# Editing a nanobody against a Vibrionaceae sensor/response regulator hybrid

The target is a probable sensor/response regulator hybrid from Vibrionaceae, possibly just one domain of it.

Target sequence: MLVVDDIKMNQIIIKEMLSKLSIKPDITNNGIEALEAAKSKEYDIILMDCRMPEMDGFEATTKLRERAFKRPIIALTASTTKTERALCFDSGMDDVLTKPYRAADLLHLLTKWCHP

Starting nanobody, numbered sequentially along the chain: QVQLVESGGGVVQPGRSLRLSCAASGSISSNYEVGWYRQAPGKQRELVASIHEALDIINYADSVKGRFTISRDNSKNTMYLQMNSLKPEDTAVYYCYAQGVVVRGGTIYGVEAYWGQGTQVTVSS

Modelled complex:
Amino acid sequence: MLVVDDIKMNQIIIKEMLSKLSIKPDITNNGIEALEAAKSKEYDIILMDCRMPEMDGFEATTKLRERAFKRPIIALTASTTKTERALCFDSGMDDVLTKPYRAADLLHLLTKWCHP
Amino acid sequence: QVQLVESGGGVVQPGRSLRLSCAASGSISSNYEVGWYRQAPGKQRELVASIHEALDIINYADSVKGRFTISRDNSKNTMYLQMNSLKPEDTAVYYCYAQGVVVRGGTIYGVEAYWGQGTQVTVSS
């Protein structure tokens, strides 16, 4: 599992949630680091923050799909607009998790997308 | 593989109480969500209550908040749904379930789900 989020507090919160499920995620700070991490490791799922410096989540997702990455990519967004949701799916993301999210929301997404 | 068996359903008058039990054939990890769905005739299956022990999360459907209480007894591998102040709208087949992300060495290996056979609850005068 890869988590891509540029905000340290968000990384700490999601890492703590996942640790209660015994999941040890890799964490990167932007889309560039996410692309590098995906070269060296196969991830079953990516949580991709939409708004990041250097390379945002939309561009990072587009590039991952161009590289034939086929596993689920879940958008992390603060926006509930139909326009931003459309951008998520158009870039190649599979689902959306709206911030702030609860541990139950994260668990639901994992159970929906992490099938063998 | 875990098997789930519900009991405690029946026919009761409005305002009465029932307690459903769900016995598991083995231990269910605290990393699994356990709970109850119900399905009324002609309706889709809906979540009633759930508990995730490791995340310390308990959820209830709005229609049952304050009336129903979910609990888990790990020493007996059993889950309970205490249903108070029953209404005709609570009439359904109640299914217990357990669902979890399979994790090995910090890595996700998939999702498992287990469902009971269901127990009928009928609330009528």

All structures here are computed, and every outcome is a prediction drawn from the modelled interface rather than a measurement.

## CDR3 against the target's loops

The first design makes two edits in CDR3, G to F at position 106 and I to E at position 108, and ranks worse than the starting nanobody, which remains our reference. In the reference, G106 makes a backbone-to-backbone hydrogen bond with target K24, and I108 rests against target I23 and C114. The variant cannot be placed reliably, so its contacts are unknown. Losing glycine's flexibility could hurt, as could putting a charge on a nonpolar patch.

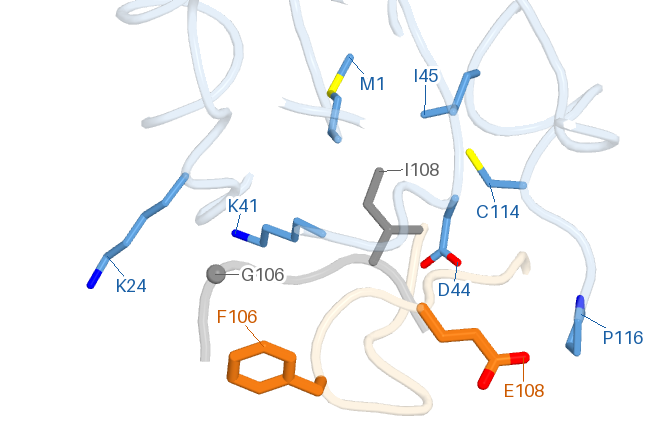
G to F at 106 and I to E at 108, laid onto the reference pose near target K24, D44 and C114, with old side chains gray, new ones orange and target residues blue. Each close-up shows one of several predicted models, with close polar atoms joined by dashes; some don't hold up in repeat predictions, and the text doesn't count them.

Pairing G to T at position 106 with V to Y at position 111 scores far below the reference. Binder V111 lies against target T111, C114 and H115, with a main-chain hydrogen bond to C114. Tyrosine may be too large there, but with two edits and no trustworthy pose, the cause stays open.

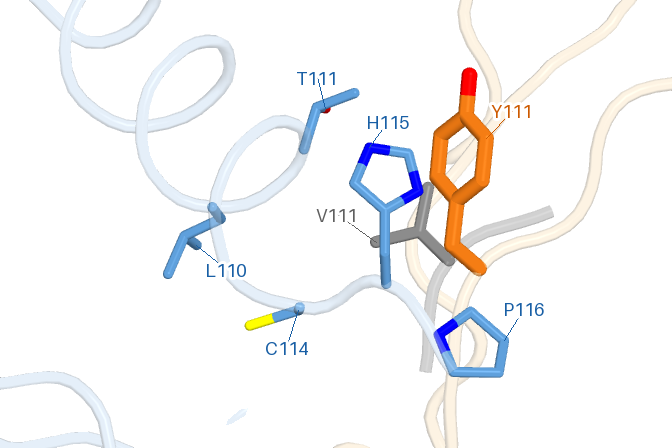
V to Y at 111, with target L110, T111, C114, H115 and P116.

## Along the target's C-terminal helix

H to I at position 52, in CDR2, ranks far better and becomes the reference. Both side chains contact target L107, but isoleucine is plausibly a better partner for leucine than the polar imidazole is. The surroundings adjust too: binder E33 gains a hydrogen bond to target H108, while binder V101 and I108 reach target T111 and L110, respectively. In exchange, binder L55 leaves target L107, and binder I57 draws back from target A103 and A104.

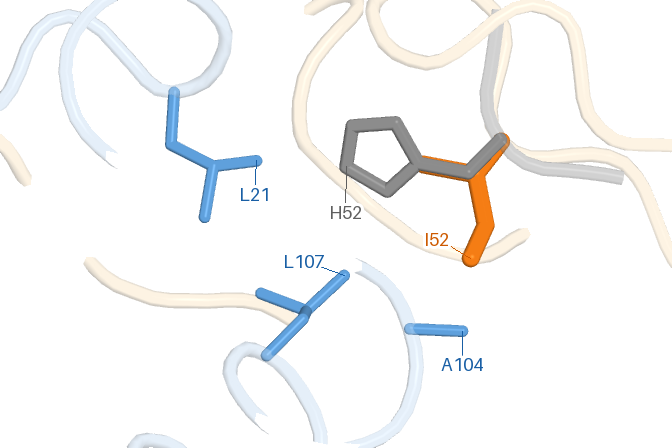
H to I at 52, beside target L21, A104 and L107.

With I to M at position 57 and V to L at position 111, the design ranks far worse than this new reference. Binder I57 only grazes target A104, whereas V111 still sits against target T111, C114 and H115. I suspect the longer leucine fits that site poorly, though the edits are not separated and no dependable pose emerges.

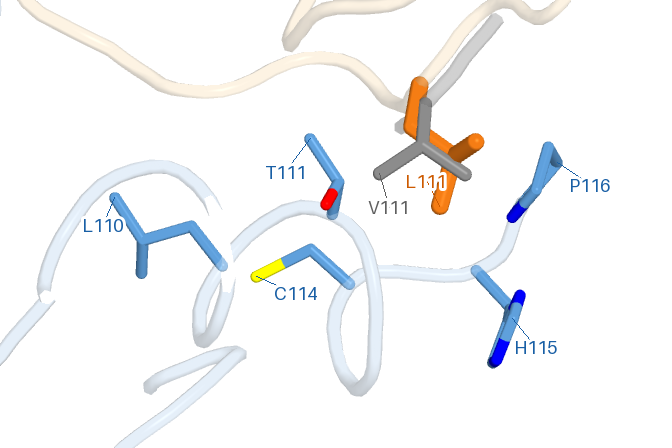
V to L at 111, among target T111, C114 and H115.

The same V to L at position 111, now with E to A at position 33, also scores far below the reference. Alanine cannot make the glutamate's hydrogen bond to target H108, and again the model finds no reliable placement. Leucine is common to both losses, which suggests that it is unwelcome without proving it.

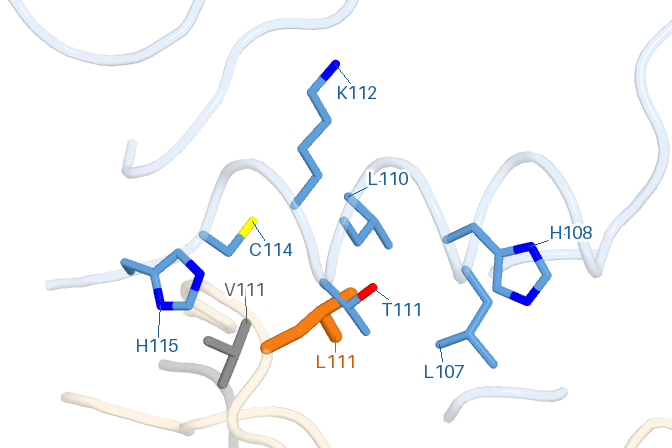
V to L at 111, laid onto the reference pose near target H108, T111, C114 and H115.

## The tip of CDR3

Two aspartates, from G to D at position 106 and I to D at position 108, rank far worse. Position 106 loses its backbone bond to target K24 and only brushes target M1 and K41. Position 108 gives up target I23, L110 and C114 and ends up near target D44, where like charges should repel. Binder T107 picks up target K41, E42 and Y43, but binder V101 and V103 lose contacts, so the disturbance extends along the loop.

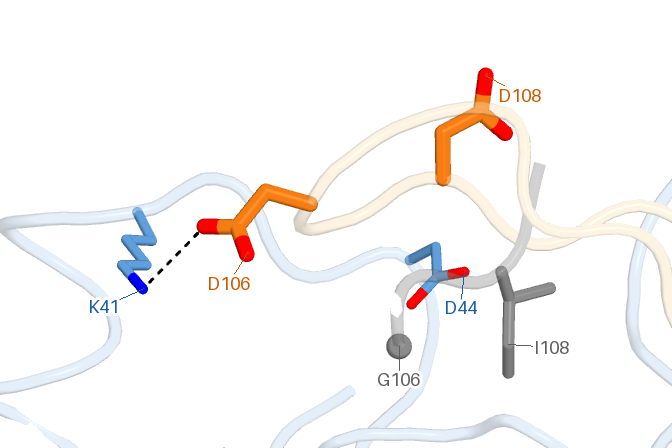
G to D at 106 and I to D at 108 near target K41 and D44, with the old binder laid onto the new pose.

On its own, I to R at position 108 scores far below the reference. The pose shifts, and the arginine lies away from the nonpolar patch, near another positive charge, target R71. Binder V103 comes off target S22 and I23, and new contacts there from binder N31, V101 and Y109 apparently do not compensate. All the charged residues tried at 108 accompany losses, which fits a need for a hydrophobic anchor.

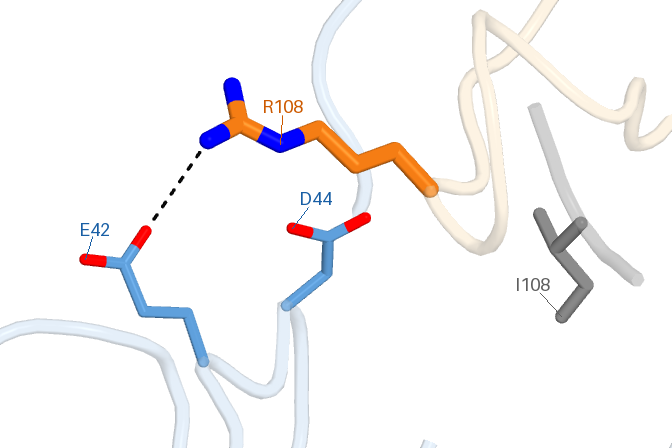
I to R at 108 near target E42 and D44, with the old binder laid onto the new pose.

## CDR1 and the neighboring CDR3

N to Q at position 31 ranks about level with the reference and is not kept. Asparagine hydrogen-bonds to the backbone of target L21. The longer glutamine still leans on L21 but bonds instead to target S22 and the backbone of K20. Meanwhile binder V101 loses target T111, which may offset any gain.

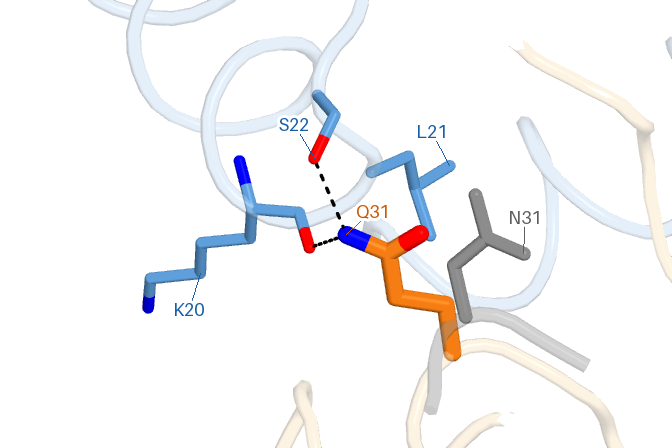
N to Q at 31, with target K20, L21 and S22.

Combining G to V at position 100 with G to N at position 106 ranks far worse. Binder G100 hardly meets target T111, while G106 supplies the backbone bond to target K24. No convincing pose is found for the variant. Either glycine might permit a loop shape that other residues resist.

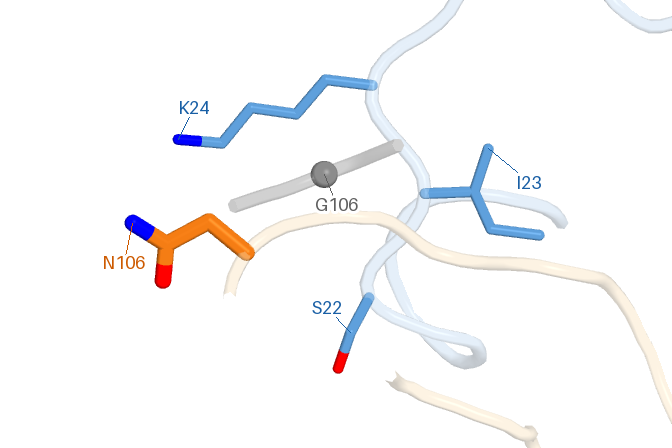
G to N at 106, laid onto the reference pose beside target S22, I23 and K24.

V to I at position 34 scores about the same, so the reference stands. Neither residue makes a consistent contact with the target, and the extra methyl group seems simply to be tolerated.

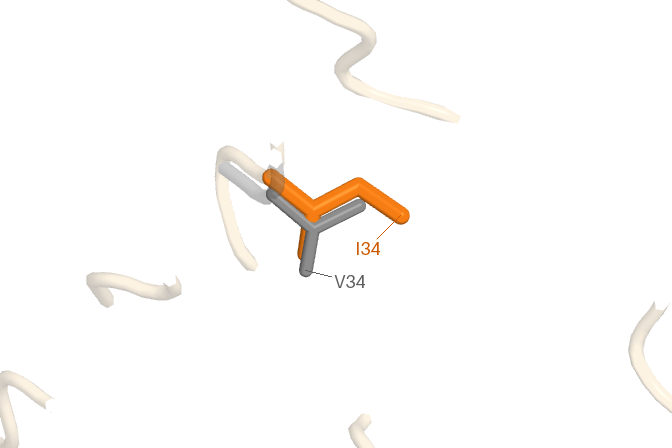
V to I at 34, with no target residue close enough to draw.

## Around the rim of the interface

I to Y at position 57 scores above the reference and is carried forward. Where isoleucine only skimmed target A104, tyrosine packs against it, and binder L55 now meets A104 as well. Alanine's small side chain leaves room on a helix surface, and a broad ring probably covers that space better.

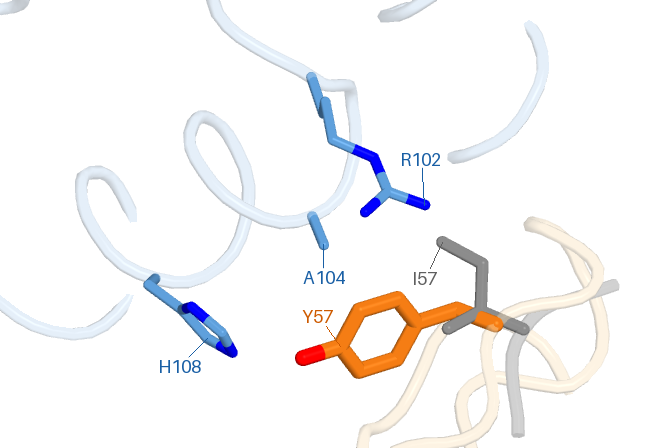
I to Y at 57, with target R102, A104 and H108.

Y to F at position 32, together with G to D at position 106, ranks far worse. Neither aromatic residue at 32 holds a steady target contact. Binder D106 forms a salt bridge with target K41 in place of the backbone bond to K24. Binder I108 gains a backbone hydrogen bond to target D44 but loses target L110, and binder V103 loses target S22. The new polar contacts look like a poor trade for the loop's original seating, although the edit at 32 may contribute.

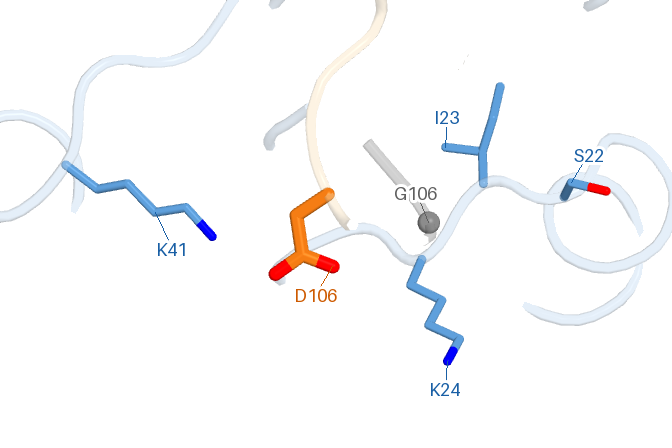
G to D at 106, with target S22, I23, K24 and K41.

Y to T at position 109 leaves the ranking essentially unchanged and is not retained. Both residues make only glancing contact with target P116, so the ring appears dispensable. Binder V101 gains a contact with target L107, to no evident benefit.

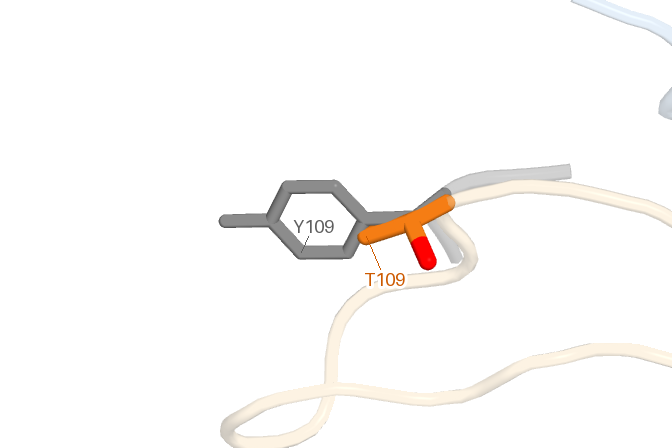
Y to T at 109, with no target residue near enough to show.

## Where CDR1 and the base of CDR3 meet the helices

N to Q at position 31, this time with V to L at position 101, ranks better, and both edits enter the reference. Glutamine again trades the bond to target L21's backbone for bonds to target K20 and S22. Where valine touched only target L110, leucine spans L107, L110 and T111, and binder L55 regains target L107. Since the glutamine alone was neutral on an earlier reference, leucine's longer reach is the likelier source of the gain, though the two may cooperate.

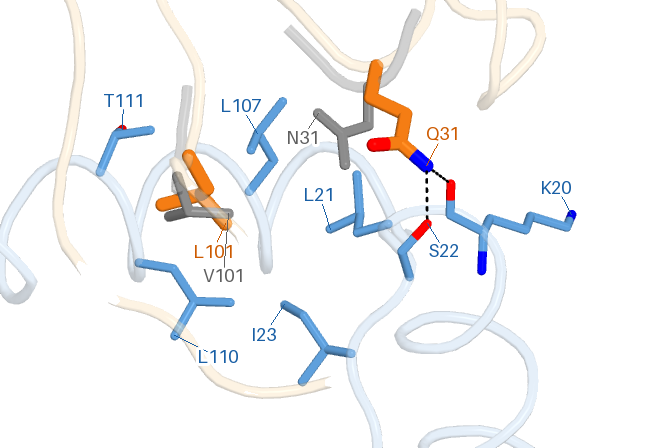
N to Q at 31 and V to L at 101, with target K20, L21, S22, L107, L110 and T111.

G to H at position 100 scores far below that reference. Glycine lies just within reach of target T111, and histidine makes no lasting target contact, so the contacts do not explain the loss. Both valine and histidine here appear in far worse designs, perhaps because the loop needs glycine's small size or backbone freedom.

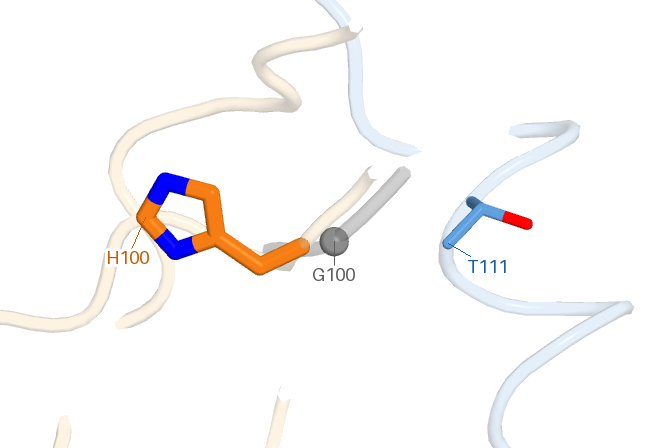
G to H at 100, beside target T111.

## The interface as a whole

The best design carries N to Q at position 31, H to I at position 52, I to Y at position 57 and V to L at position 101. It ranks far better than the start, and its interface is predicted with confidence.

Its sequence: QVQLVESGGGVVQPGRSLRLSCAASGSISSQYEVGWYRQAPGKQRELVASIIEALDYINYADSVKGRFTISRDNSKNTMYLQMNSLKPEDTAVYYCYAQGLVVRGGTIYGVEAYWGQGTQVTVSS

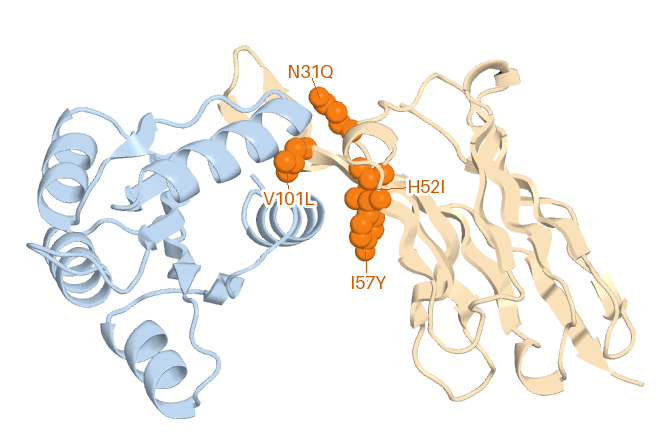
The whole final complex, target pale blue and binder pale orange, with side chains that differ from the start as orange spheres.

The predictions favor hydrophobic coverage of the target helix from A103 to T111. On the binder, that means isoleucine at 52, the largest gain, tyrosine at 57 and probably leucine at 101, with L55 bridging to target K20 and L21. Polar side chains flank this patch: binder E33 bonds to target H108, and an amide at 31, of either length, bonds near target L21.

In CDR3, the predictions favor keeping aliphatic side chains: V103 on target S22 and I23, I108 on target I23, L110 and C114, and V111 on target T111, C114 and H115. They also favor glycine at 100 and at 106, whose backbone pairs with target K24. Binder positions 34 and 109 tolerate the edits tried. The things to avoid are charge at 108 and bulk at 100 and, less certainly because they were only edited in pairs, any side chain at 106 or a larger one at 111.